The surface that this binder covers on the Fe2OG dioxygenase domain-containing protein from Paraglaciecola is built from helices, neighboring loops and small stretches of strand. It presents leucine, phenylalanine and threonine side chains alongside charged residues and exposed backbone. The binder is a 91-residue minibinder that meets it mainly through a helix, with further contacts from strands and loops.

Target sequence: MQTHDAGCLDEQVIAHICEQLTITGYCVVQDFLPQLVINALYLEACSDQRLNFKQAAIGREQLQQVNTNVRSDSIAWITGQSESQGLFLKLMENLRIEINRRLFLGLFDYESHYAHYGPGDFYKRHVDAFKGSSNRLLSSVVYLNADWTEADQGELLMFHDEEVSPFLIVEPIFNQCVIFLSEQFPHEVRAAKRDRYSIAGWFRTNNSIGGQIDPPR

Starting binder sequence: MRRLEESARQDGQRFHVRVIVDRRREGDGYRYRVRYTVRSNRLIPSDQVVRFRVYLALRRLGLVVLPRLDAPPSPIVEGTFDVFRRDRDRR

All structures and effects on binding described here are computed, and none has been measured. Each variant is made from the best design so far and compared with it, beginning with the starting design.

The first variant has aspartate in place of Arg90, a binder loop residue with no stable contact with the target. The mutation is computed to be neutral and is not kept. Asp90 makes no lasting contact either, which probably explains why reversing the charge matters so little.

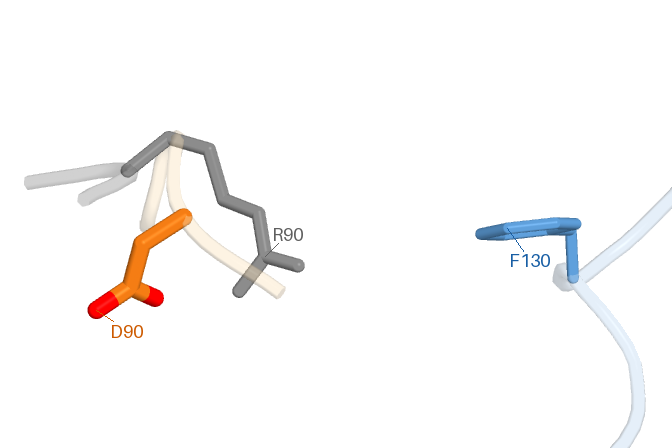
Aspartate (orange) in place of binder Arg90 (gray), with target Phe130 in blue. Here and below, any dashes link polar atoms that lie close in one sampled model; the discussion ignores those that don't recur across predictions.

Next come proline in place of Arg3 and asparagine in place of Ser7, both in the binder's first strand. The original residues only graze target Pro216 and Gly211, respectively. Together the mutations make no appreciable computed difference, and both are set aside. Neither new residue holds a contact with the target. Proline usually disturbs a strand, so its tolerance suggests that the interface depends little on this end of the chain.

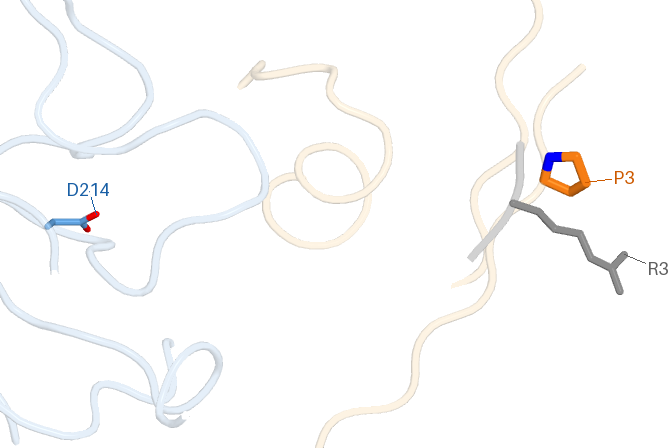
Proline in place of binder Arg3, with target Asp214.

In the binder's helix, lysine is tried in place of Arg60, which brushes target Ile209 and Ile213. This exchange is computed to be neutral, so arginine stays. Lysine keeps the positive charge but gives up those faint contacts, which appear to contribute little.

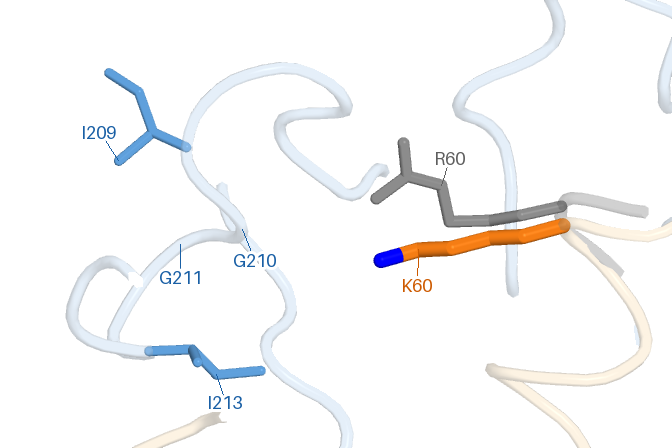
Lysine in place of binder Arg60, with target Ile209, Gly210, Gly211 and Ile213.

Another variant combines lysine in place of Arg3 with glutamate in place of Val64. Arg3 lies at the fringe of the interface by target Pro216, whereas Val64, in a binder loop, rests against target Lys131, Glu183 and Gln184. The pair is computed to be unfavorable and is discarded. No reliable bound arrangement emerges, so the new contacts cannot be read. A plausible cause is the negative charge brought close to target Glu183, although the two mutations are not tested separately.

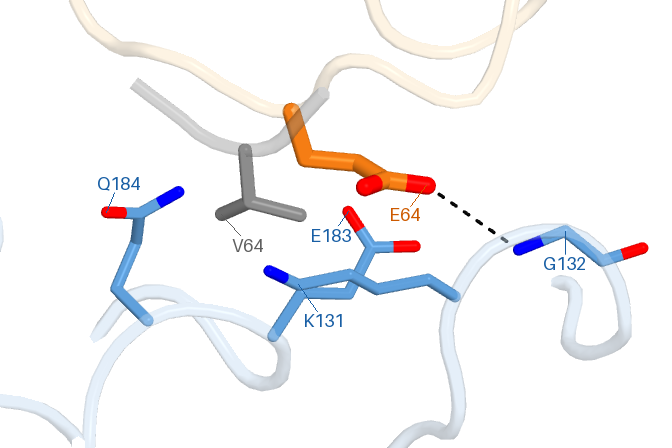
Glutamate in place of binder Val64, with target Lys131, Gly132, Glu183 and Gln184.

Binder Leu56 reaches from the helix to target Leu105 and Leu137. With isoleucine in place of Leu56, the computed effect is neutral, and leucine is retained. Ile56 holds on to Leu105 but not Leu137. Meanwhile, binder Tyr55 picks up target Leu137, binder Leu66 settles against target Leu181, and binder Gln10 loses its hydrogen bond to the backbone of target Asn100. The nonpolar side chains seem able to redistribute their packing, with gains and losses roughly canceling.

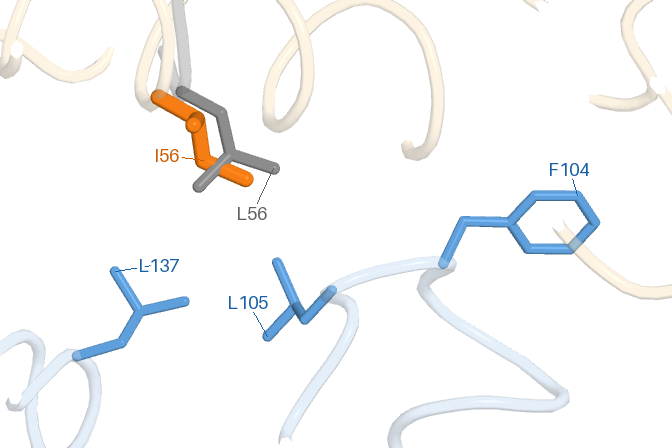
Isoleucine in place of binder Leu56, with target Phe104, Leu105 and Leu137.

The next mutation puts threonine in place of Leu66, a binder loop residue in light contact with target Leu21, Thr22, Thr24, Gly25, Leu181 and Gln184. It is computed to be strongly unfavorable and is dropped. The binder can no longer be placed on the target with confidence. Leucine may cover this patch or brace its own loop in a way that the shorter, more polar threonine cannot. Light contacts, then, do not guarantee that a position is free to change.

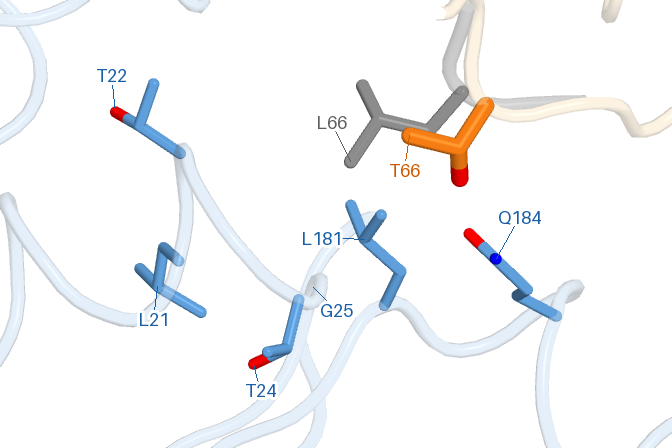
Threonine in place of binder Leu66, overlaid on the earlier design's pose, with target Leu21, Thr22, Thr24, Gly25, Leu181 and Gln184.

Phenylalanine in place of Tyr55 removes just a hydroxyl group from a binder helix residue that lies against target Leu181. The computed result is unfavorable, and tyrosine remains. The variant's position on the target is uncertain. The hydroxyl may suit the polar surroundings of target Glu183 and Gln184, but it forms no hydrogen bond to the target in the starting design, so the contacts do not explain the loss.

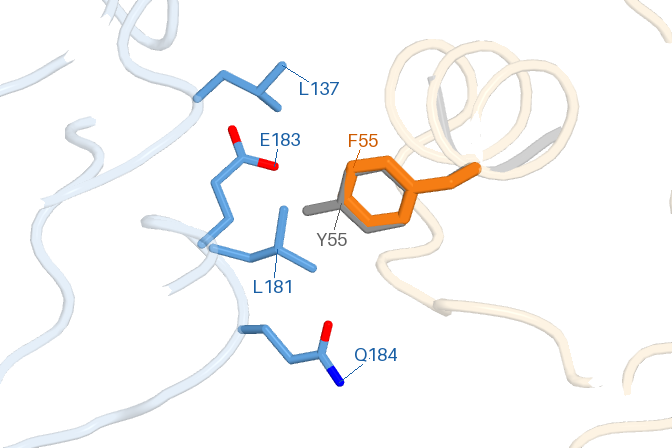
Phenylalanine in place of binder Tyr55, with target Leu137, Leu181, Glu183 and Gln184.

Back in the binder's first strand, threonine goes in place of Leu4, which only skims target Asp214. The mutation is computed to be neutral and is not adopted. Thr4 has no persistent contact with the target, again suggesting that the start of this strand is peripheral.

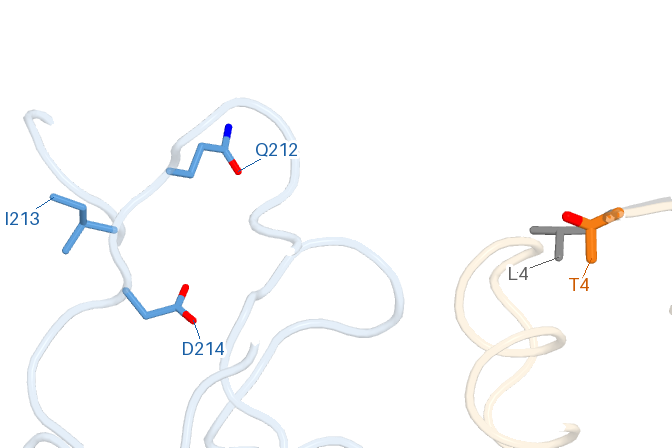
Threonine in place of binder Leu4, with target Gln212, Ile213 and Asp214.

The following variant carries glutamate in place of Arg9 and leucine in place of Val64. Arg9, in the binder's first strand, has no stable partner on the target, while Val64 touches target Lys131, Glu183 and Gln184. This combination is computed to be strongly favorable and becomes the best design so far, with both mutations carried forward.

Glu9 also lacks a stable partner, and Leu64 lies against target Glu183 and Gln184. Elsewhere, binder Tyr55 gains a hydrogen bond to target Gln184, and binder Arg51 loses its bond to the backbone of target Thr22. Even polar side chains have nonpolar stems, and the longer leucine may fit against these better than valine does. The charge reversal at position 9 could also contribute, so neither mutation can take the credit alone.

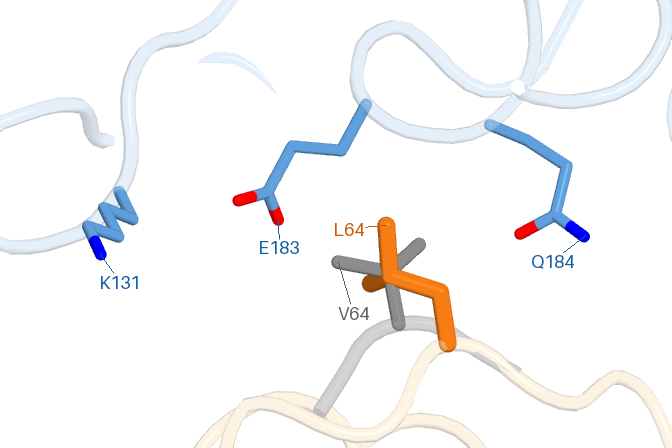
Leucine in place of binder Val64, with target Lys131, Glu183 and Gln184.

In this new background, binder Leu56 sits against target Leu137. Arginine in place of Leu56 is computed to be highly unfavorable and is rejected. Arg56 forms a hydrogen bond to the backbone of target Leu105 and touches target Thr205, but it leaves Leu137. The new bond probably cannot repay the cost of putting a charge among nonpolar side chains, a reading consistent with the earlier tolerance of isoleucine.

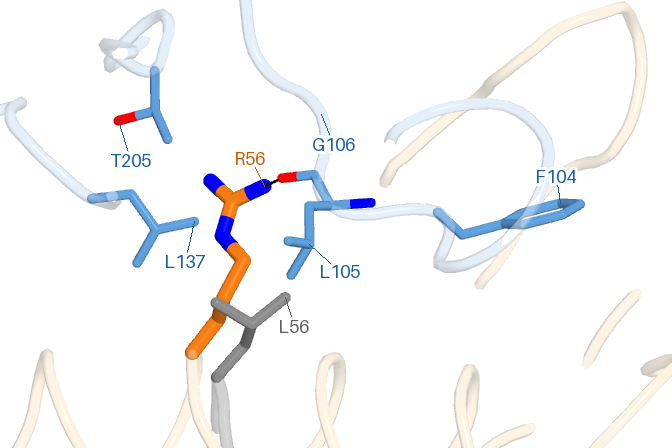
Arginine in place of binder Leu56, with target Phe104, Leu105, Gly106, Leu137 and Thr205.

Phenylalanine is then tried in place of Val49, a binder helix residue in contact with target Phe104. The change is computed to be unfavorable, so valine is kept. Phe49 still meets Phe104, but binder Phe15 no longer does, and binder Gln10 loses its packing against target Asn100. The larger ring seems to crowd out neighbors that share this part of the target.

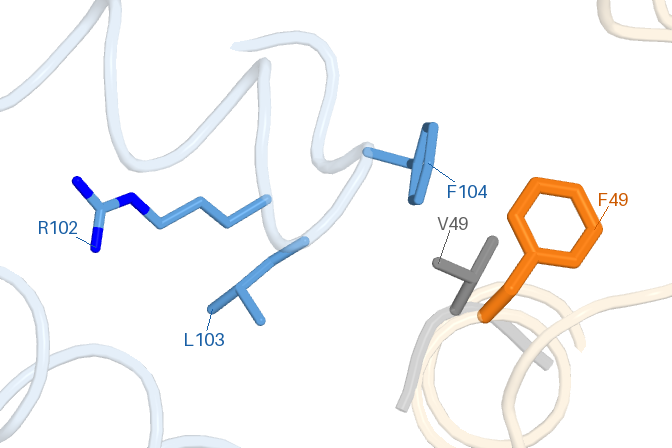
Phenylalanine in place of binder Val49, with target Arg102, Leu103 and Phe104.

The adjacent helix residue, binder Gln48, leans on target Thr22 and Leu103. Alanine in place of Gln48 is computed to be favorable, making this variant the best design so far. Ala48 touches only Thr22. Farther away, binder Leu64 gains contact with target Lys131, while binder Tyr55 loses its hydrogen bond to target Gln184. The contacts alone do not explain the gain, but alanine favors helical structure, and its small size may let the helix seat more comfortably.

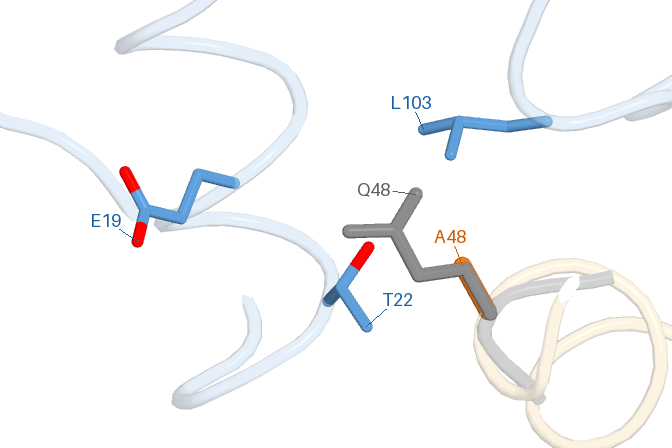
Alanine in place of binder Gln48, with target Glu19, Thr22 and Leu103.

Binder Gln10, in the first strand, forms a hydrogen bond to the backbone of target Asn100 and lies against both that residue and target Phe104. With threonine in place of Gln10, the computed outcome is essentially unchanged, and glutamine stays. Thr10 keeps only the Phe104 contact, but binder Asp11 now touches Asn100 and Phe104. This neighbor may compensate for the lost hydrogen bond.

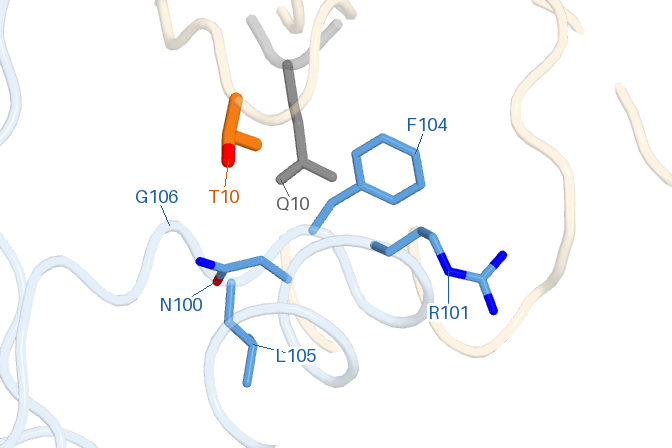
Threonine in place of binder Gln10, with target Asn100, Arg101, Phe104, Leu105 and Gly106.

A further variant has leucine in place of Phe52 and glutamine in place of Val65. From the binder's helix, Phe52 spans target Leu21, Thr22, Leu103 and Leu105, while the loop residue Val65 just reaches target Gln184. The computed effect is strongly unfavorable, and neither mutation is kept.

Leu52 retains the other contacts but loses target Leu21, and Gln65 remains marginal. New hydrogen bonds from binder Arg51 to target Thr22 and from binder Tyr55 to target Gln184 do not rescue the variant, nor does packing of binder Leu66 against target Thr24. Incomplete filling of the nonpolar patch is the likeliest cause, though an effect of Gln65 cannot be excluded.

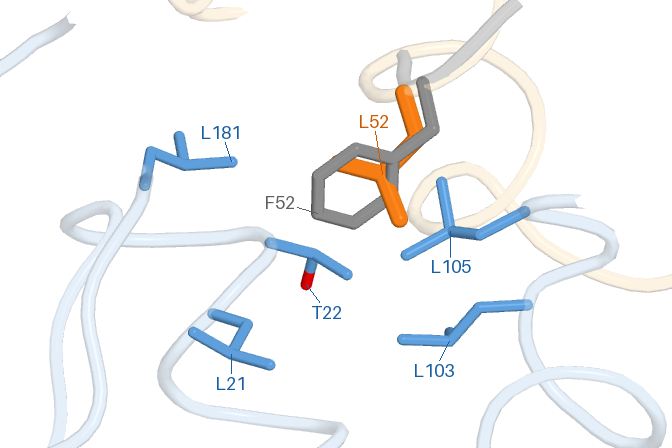
Leucine in place of binder Phe52, with target Leu21, Thr22, Leu103, Leu105 and Leu181.

Threonine in place of Ala48 adds a hydroxyl and a methyl group where the binder's helix meets target Thr22. This mutation is computed to be unfavorable by a wide margin, and alanine is retained. Thr48 still touches Thr22, so the contacts offer no explanation. Size alone is an unlikely cause, because the larger glutamine is accommodated in earlier designs. Threonine branches right beside the backbone, which may strain the helix or hinder its approach to the target.

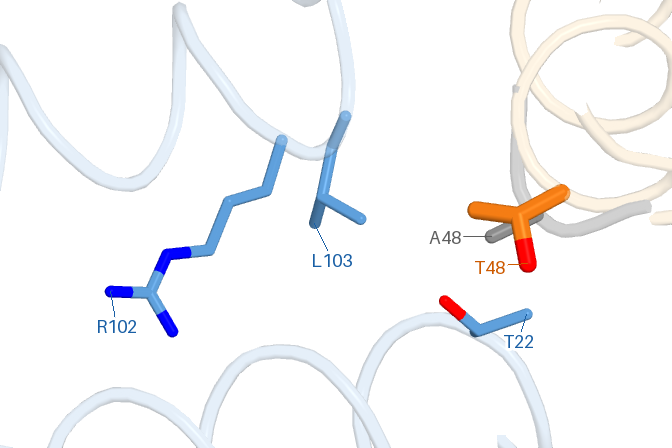
Threonine in place of binder Ala48, with target Thr22, Arg102 and Leu103.

The best design overall has glutamate in place of Arg9, alanine in place of Gln48 and leucine in place of Val64. Relative to the start, these mutations together are computed to be strongly favorable, and the interface is predicted with confidence.

Final binder sequence: MRRLEESAEQDGQRFHVRVIVDRRREGDGYRYRVRYTVRSNRLIPSDAVVRFRVYLALRRLGLLVLPRLDAPPSPIVEGTFDVFRRDRDRR

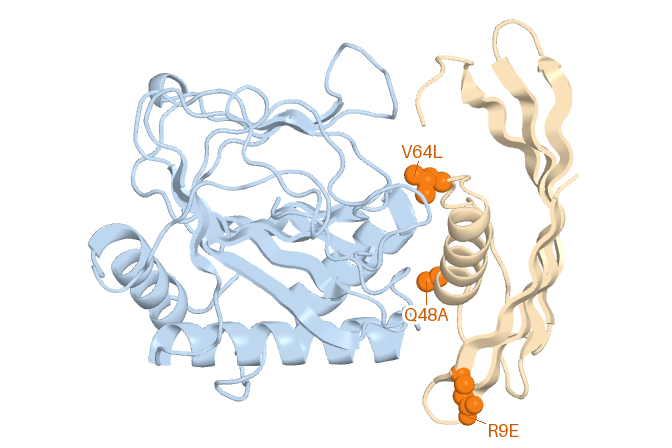
The whole final complex, with the target in pale blue, the binder in pale orange and the side chains that differ from the start as orange spheres.

Against this target, the predictions favor a helix whose nonpolar face closely matches the surface. Binder Phe52 appears to need its large ring to span target Leu21, Thr22, Leu103 and Leu105. Binder position 56 suits leucine or isoleucine near target Leu105 and Leu137, and position 55 prefers tyrosine against target Leu181. Small side chains do best at binder positions 48 and 49, with alanine against target Thr22 and valine sharing target Phe104 with binder Gln10, Gln13 and Phe15.

In the binder's loop, the predictions favor keeping Leu66 and, at least in combination with Glu9, placing leucine at position 64 against target Lys131 and Glu183, where its backbone also forms a hydrogen bond to target Gln184. Binder Arg59 adds a modelled salt bridge to target Glu183 and a hydrogen bond to the backbone of target Ser134, although no variant tests its importance.

The binder changes to avoid, by the same predictions, are arginine at position 56, a bulky ring at 49, threonine at 48 or 66, and removal of the Tyr55 hydroxyl. Paired mutations also cast doubt on an acidic residue at 64 and a smaller side chain at 52. Across these variants, predicted binding seems to depend more on well-fitted packing than on added hydrogen bonds.